The target is a ferritin-like domain-containing protein from a Marinimicrobia bacterium.

Target sequence: MSNTNAPTVYTAADATGDYRDMLLRLMTRQLYAETATAEVFGRSIGVAPTWREKHLAAEFALEEAQHSQILCNLLTDLGEDPENLIANRPPAASFWSVDLDN

Starting minibinder sequence: SPNFDYDNLDFDDPDVQEVIEAMIDEEGDGDPEKKEELRDLVKKLAELYKEKGPELAAALKAMAEIDDDPKAVLYQFFKIMVKLMRIFGLAQ

All structures and mutational effects described here come from computation, not from laboratory measurement.

The first variant, K52R/A62L/L84I, takes the starting binder as its template. Binder Lys52 only grazes target Asn102, Ala62 rests on target Phe95, and Leu84 lies against target Val40 and Phe41. The variant is predicted to bind worse and is set aside. It has no reliable bound model, so the cause is uncertain, although extra bulk at position 62 or β-branching at 84 could disturb the fit.

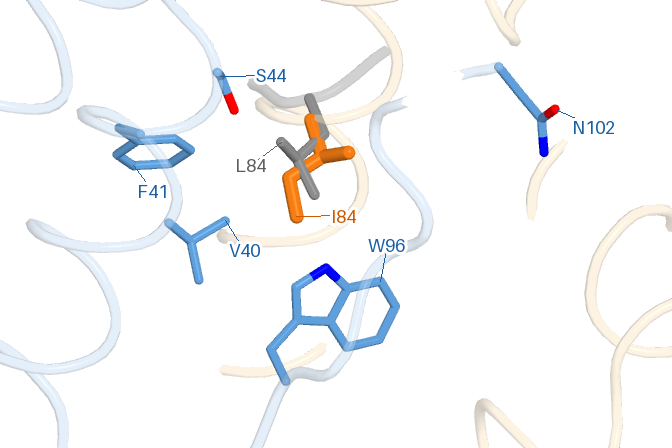
L84I near target Val40, Phe41 and Ser44, with the old side chain in gray, the new one in orange and target residues in blue. The close-ups each come from a single predicted structure, whose polar contacts are dashed; the discussion ignores those that don't recur across predictions.

In I66K/F77N/I80M, three hydrophobic binder residues change. Ile66 contacts target Tyr32, Ala92 and Ala93, Ile80 contacts target Thr37 and Trp96, and Phe77 has no consistent partner across the interface. Predicted affinity falls, and the template is retained. The binder can no longer be placed with confidence. One possible cost is putting a charged lysine on a largely nonpolar patch.

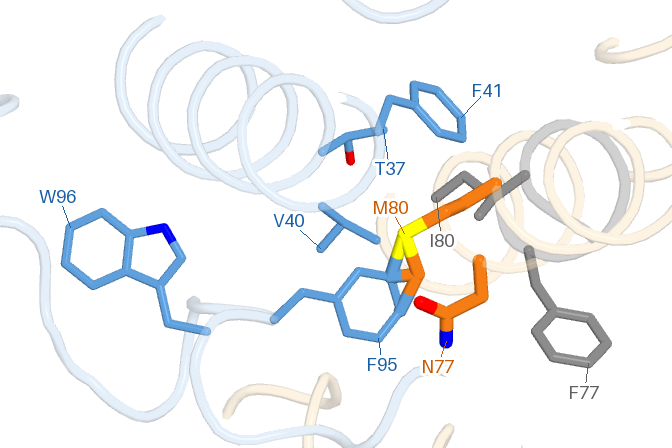
I80M and F77N beside target Thr37, Phe95 and Trp96.

L84E/R86M alters the binder's third helix, where Leu84 covers target Val40 and Phe41 and Arg86 leans on target Leu56. This variant is predicted to bind far more tightly and becomes the template. Glu84 keeps the leucine's contacts and adds a hydrogen bond to target Ser44, while Met86 settles on target Phe60. Elsewhere, binder Gln76 gains a hydrogen bond to target Thr37, and binder Met63 leaves target Phe95. Glutamate probably suits the site because its methylene groups cover nonpolar surface while its carboxylate reaches a hydroxyl. Methionine is also a good partner for an aromatic ring, so either mutation may contribute.

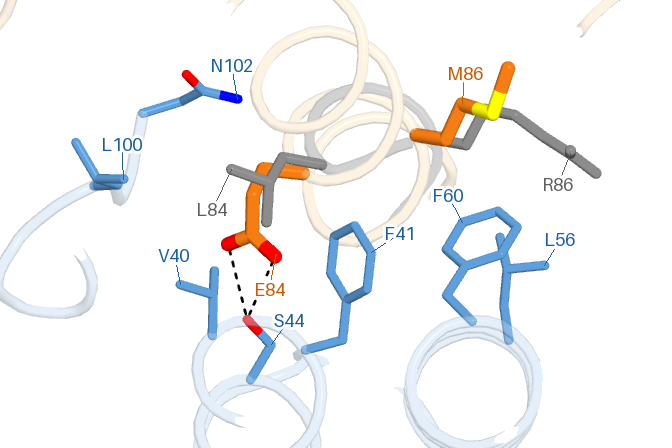
L84E and R86M with target Val40, Phe41, Ser44, Leu56 and Phe60.

The next variant is A59F/K79R/K83Q. Binder Ala59 touches target Trp96, Lys79 forms a salt bridge with target Glu64, and Lys83 lies across target Phe41 and Phe60 while pairing with Glu63. The combination is predicted to be strongly deleterious and is dropped. No dependable complex emerges. Glutamine cannot reproduce the Lys83 salt bridge, and phenylalanine may crowd position 59, but these effects cannot be separated.

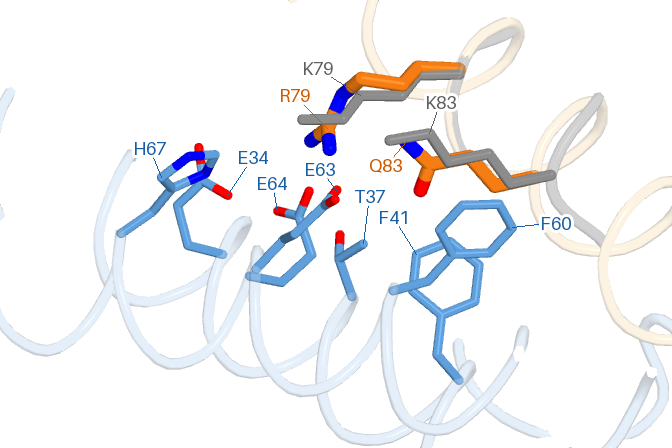
K83Q and K79R, superimposed on the template's pose, near target Phe41, Phe60, Glu63 and Glu64.

I80A/L90A shortens two binder side chains: Ile80, which meets target Thr37 and Trp96, and Leu90, a loop residue with no persistent target contact. The variant is predicted to bind more weakly, so the template stands. Ala80 still reaches target Trp96 but loses Thr37, and Ala90 remains unengaged. Poorer filling of the space at position 80 is the likelier explanation.

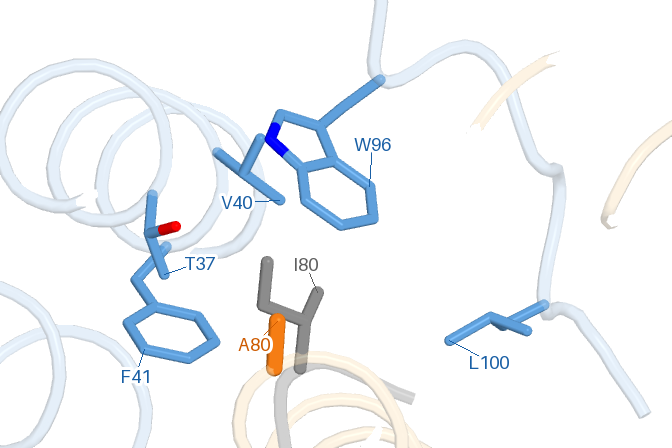
I80A among target Thr37, Val40, Phe41 and Trp96.

A59Q/F88K replaces binder Ala59, next to target Trp96, and Phe88, which spreads over target Ser44, Val47, Ala48 and Pro49. Predicted affinity rises, and both mutations enter the template. Gln59 stays against target Trp96 and hydrogen-bonds to the backbone of Ser97. Lys88 contacts target Val47 and Leu100, and binder Met81 now meets target Val98. Together these changes suggest a firmer hold on the target loop running from Phe95 to Asn102, whose backbone offers partners for a polar side chain.

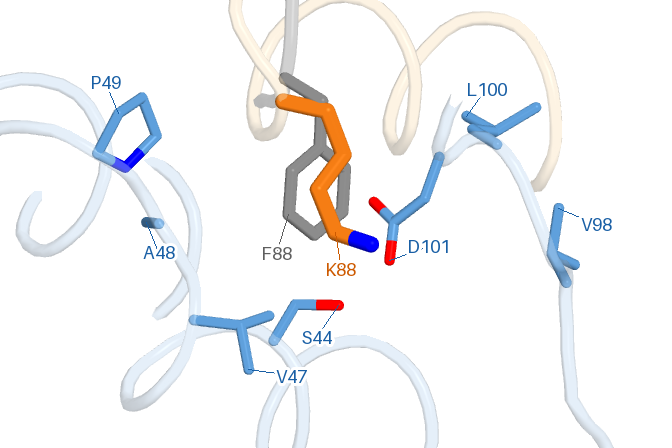
F88K with target Ser44, Val47, Ala48, Pro49 and Leu100.

M63F/K79R changes binder Met63, which contacts target Trp96, and Lys79, the partner of target Glu64. The pair is predicted to be deleterious and is not kept. Arg79 preserves the salt bridge, and Phe63 touches target Ala33 as well as Trp96. However, binder Gln59 shifts its packing from target Trp96 to Ser97, binder Ile66 loses target Ala92, and binder Gln76 loses its hydrogen bond to target Thr37. The rigid ring may gain its contact by displacing its neighbors.

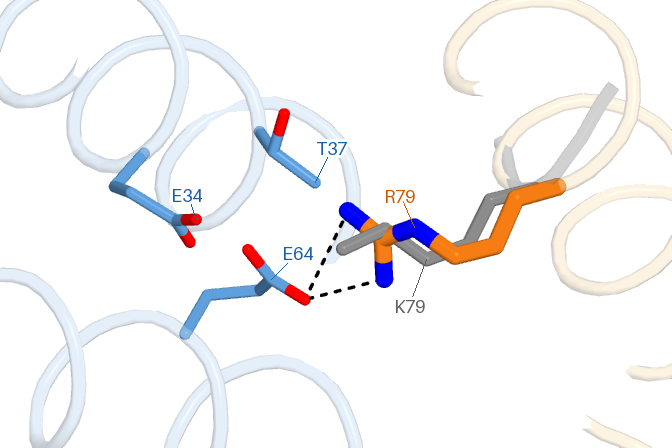
K79R near target Glu34, Thr37 and Glu64.

E84I/L90F revisits binder Glu84, which contacts target Val40 and Phe41 and bonds to Ser44, along with Leu90, which in this template rests on target Leu100. The variant is predicted to bind far worse and is discarded. Ile84 contacts target Val40, Phe41, Trp96 and Leu100 but cannot make the hydrogen bond. Phe90 only brushes target Leu100, while binder Gln59 picks up target Phe95. Broader nonpolar contact at position 84 apparently fails to offset the lost bond and the looser packing at 90.

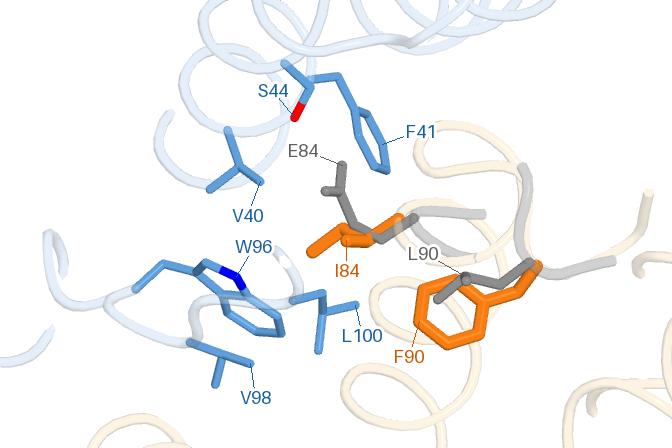
E84I and L90F with target Val40, Phe41, Ser44, Trp96 and Leu100.

In L48W/M85A, both binder residues, Leu48 and Met85, start in marginal contact with target Leu100. The result is predicted to be neutral, and the template is unchanged. Trp48 now lies against that leucine, Ala85 remains peripheral, and binder Glu84 gains target Val98. Binder Glu55 also comes close to target Asp99, so repulsion between like charges may cancel the added packing.

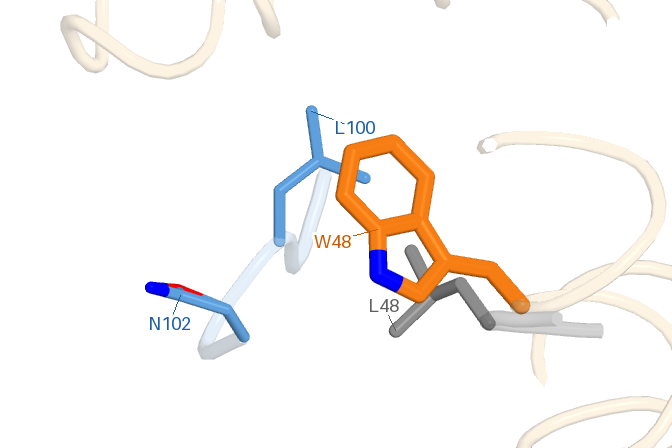
L48W beside target Leu100 and Asn102.

M63W/Q76M/I87K follows. Binder Met63 touches target Trp96, Gln76 hydrogen-bonds to target Thr37, and Ile87 nestles among target Phe41, Ser44, Ala48, Ala57 and Phe60. Predicted affinity falls sharply, and the template is kept. With no trustworthy binding geometry, any explanation is tentative. Burying a charge in the mostly nonpolar site around position 87 would be costly, and tryptophan may be too large at 63.

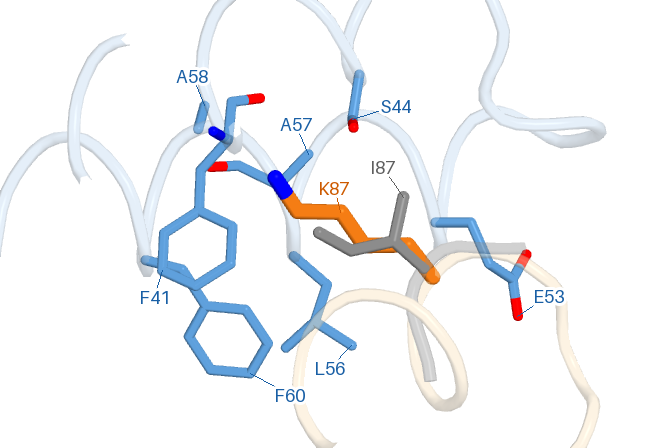
I87K, overlaid on the template's pose, among target Phe41, Ser44, Ala57 and Phe60.

E65K/L90F reverses the charge of binder Glu65, which lies against target Ala92, and enlarges Leu90, which lies against target Leu100. This variant is predicted to bind worse and is not adopted. Neither new side chain holds a lasting contact with the target. Binder Met63 and Ile66 both gain target Phe95, but that seems insufficient compensation.

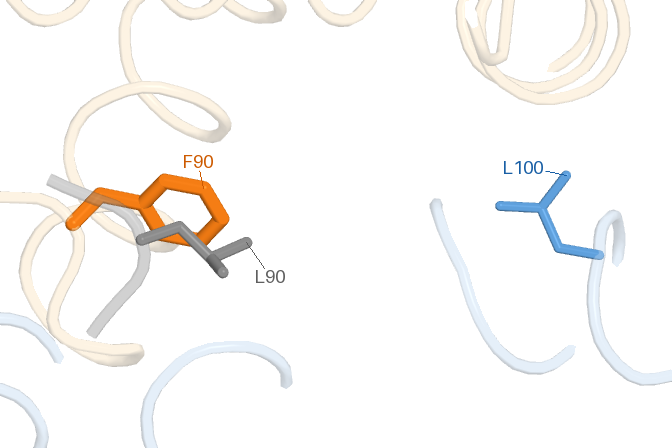
L90F and target Leu100.

K52Y/Q59Y/D68E involves three polar binder residues. Lys52 bonds to the backbone of target Asp99, Gln59 contacts target Trp96 and bonds to the Ser97 backbone, and Asp68 forms a salt bridge with target Arg29. The set is predicted to be highly deleterious and is rejected. The complex cannot be modelled reliably. The bulky tyrosines may be unable to reproduce the backbone hydrogen bonds, and the longer acid could misalign the salt bridge.

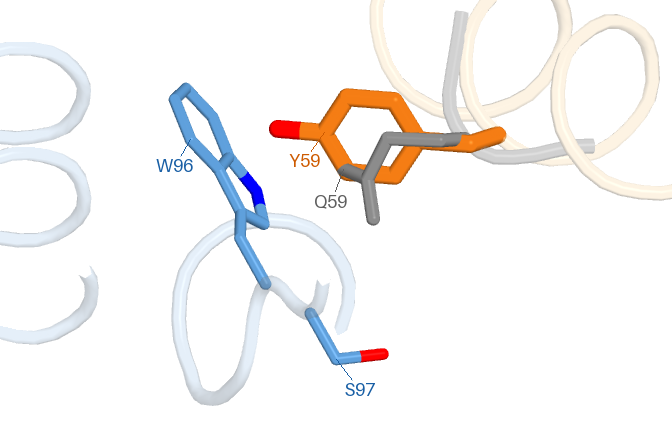
Q59Y, placed on the template's pose, next to target Trp96 and Ser97.

In I66V/D67N/Q76N, each substitution is conservative. Binder Ile66 contacts target Tyr32, Ala92 and Ala93, Asp67 forms a salt bridge with target Arg29, and Gln76 bonds to target Thr37. The variant is predicted to be beneficial and becomes the template. Val66 keeps the two alanines but loses the tyrosine, Asn67 rests against target Arg29 without an ion pair, and Asn76 merely skims target Ala33. Since interactions are lost, the contacts do not explain the gain.

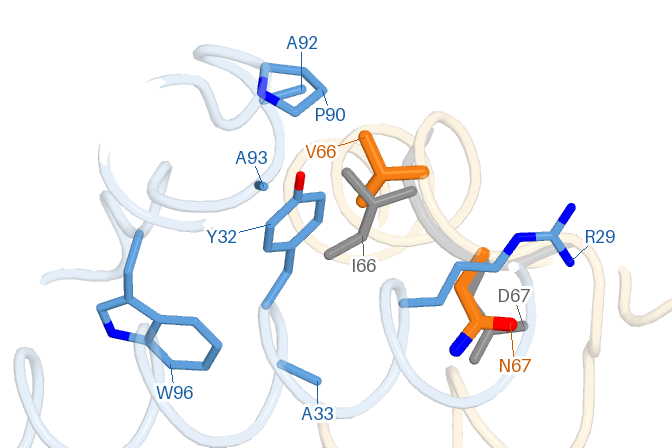
I66V and D67N with target Arg29, Tyr32, Ala92 and Ala93.

E55S/Q59K/E84L is made on this new template. Binder Glu55 bonds to the backbone of target Asp99, and Gln59 bonds to the backbone of target Phe95 and Ser97 while contacting Trp96 and Val98. Binder Glu84 still engages target Val40, Phe41 and Ser44. The variant is predicted to bind much more weakly and is set aside. Ser55 disengages, Lys59 keeps only target Trp96, and Leu84 contacts target Val40, Phe41 and Trp96 with no bond to Ser44. Binder Lys52 and Leu56 also release the target loop, although binder Met63 and Glu65 gain contacts. The combined loss of hydrogen bonds probably outweighs the new packing.

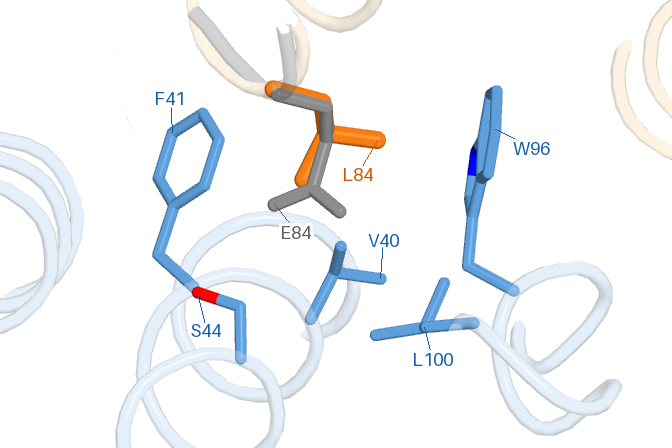
E84L near target Val40, Phe41, Ser44 and Trp96.

L56A/I80L trims binder Leu56, which sits on target Val98, and moves the branch point of Ile80, which meets target Thr37 and Trp96. Predicted affinity falls steeply, leaving the template in place. No convincing bound arrangement is found. Alanine may leave a gap beside the target loop, and position 80 may need the particular shape of isoleucine, since variants carrying methionine or alanine there also fare worse.

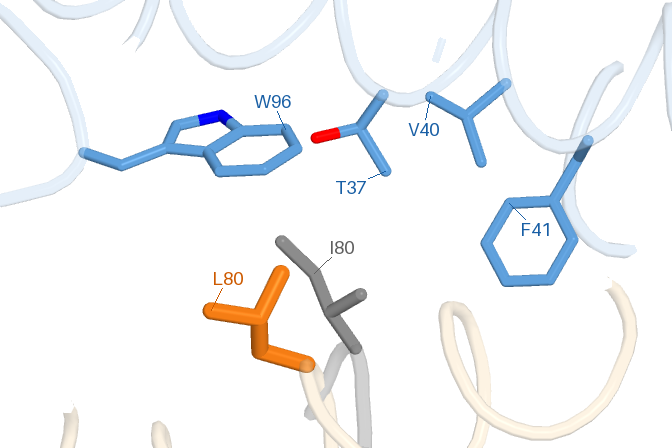
I80L with target Thr37, Val40, Phe41 and Trp96.

Q59K/I87A/G89N changes binder Gln59, with its bonds to the backbone of target Phe95 and Ser97, and Ile87, which contacts target Phe41, Ser44, Ala57 and Phe60. Binder Gly89 scarcely reaches target Glu53. This variant is predicted to bind far worse and is not carried forward. Its placement on the target is uncertain. Lysine may again forfeit the backbone bonds, while alanine would leave the hydrophobic site at position 87 underfilled.

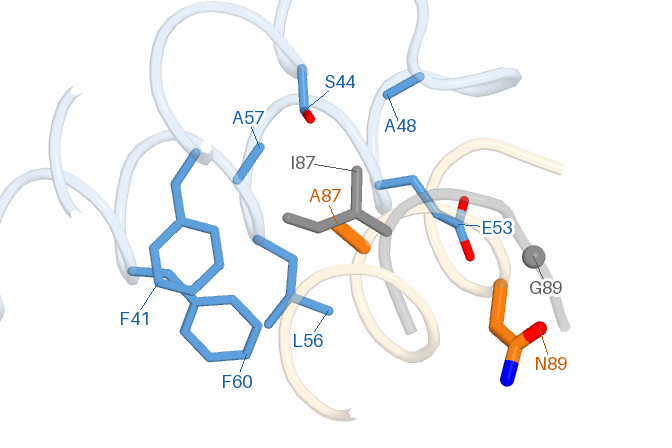
I87A and G89N, superimposed on the template's pose, near target Phe41, Glu53, Ala57 and Phe60.

The best design overall is therefore A59Q/I66V/D67N/Q76N/L84E/R86M/F88K. Its interface is modelled with confidence, and it is predicted to bind far more tightly than the starting binder.

Final sequence: SPNFDYDNLDFDDPDVQEVIEAMIDEEGDGDPEKKEELRDLVKKLAELYKEKGPELAAQLKAMAEVNDDPKAVLYNFFKIMVKEMMIKGLAQ

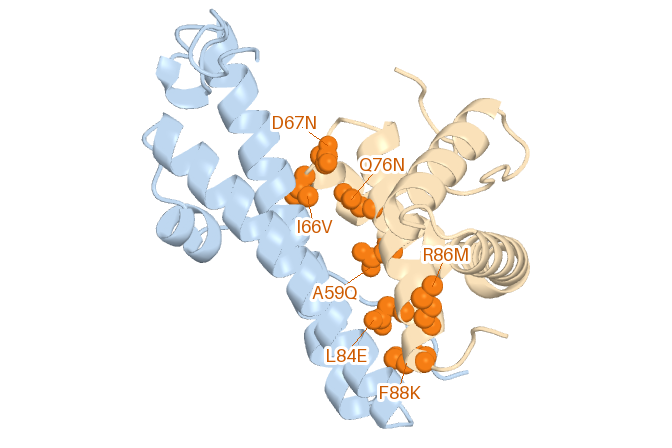
The whole final complex, with the target in pale blue, the binder in pale orange and the side chains that differ from the start as orange spheres.

Against this target, the predictions favor closely fitted nonpolar side chains combined with well-placed hydrogen bonds, although each assignment is an inference because no mutation is tested alone. On the binder's third helix, they favor isoleucine at 80 against target Thr37 and Trp96, isoleucine at 87 against target Phe41, Ala57 and Phe60, and methionine at 86 on target Phe60. Position 84 does best with glutamate, which both covers target Val40 and Phe41 and bonds to Ser44.

Along the target loop, the predictions favor glutamine at binder position 59 for its backbone hydrogen bonds, supported by polar Lys52 and Glu55 and nonpolar Leu56, Met81 and Leu90 on the binder. Complementary charges complete the modelled interface, with binder Asp68, Lys79, Lys83 and Lys88 pairing with target Arg29, Glu64, Glu63 and Asp101, respectively. The predictions disfavor variants that place a purely hydrophobic residue at binder position 84, lysine or an aromatic residue at 59, or a bulky ring at 63 or 90, as well as those that replace the isoleucine at 80 or 87.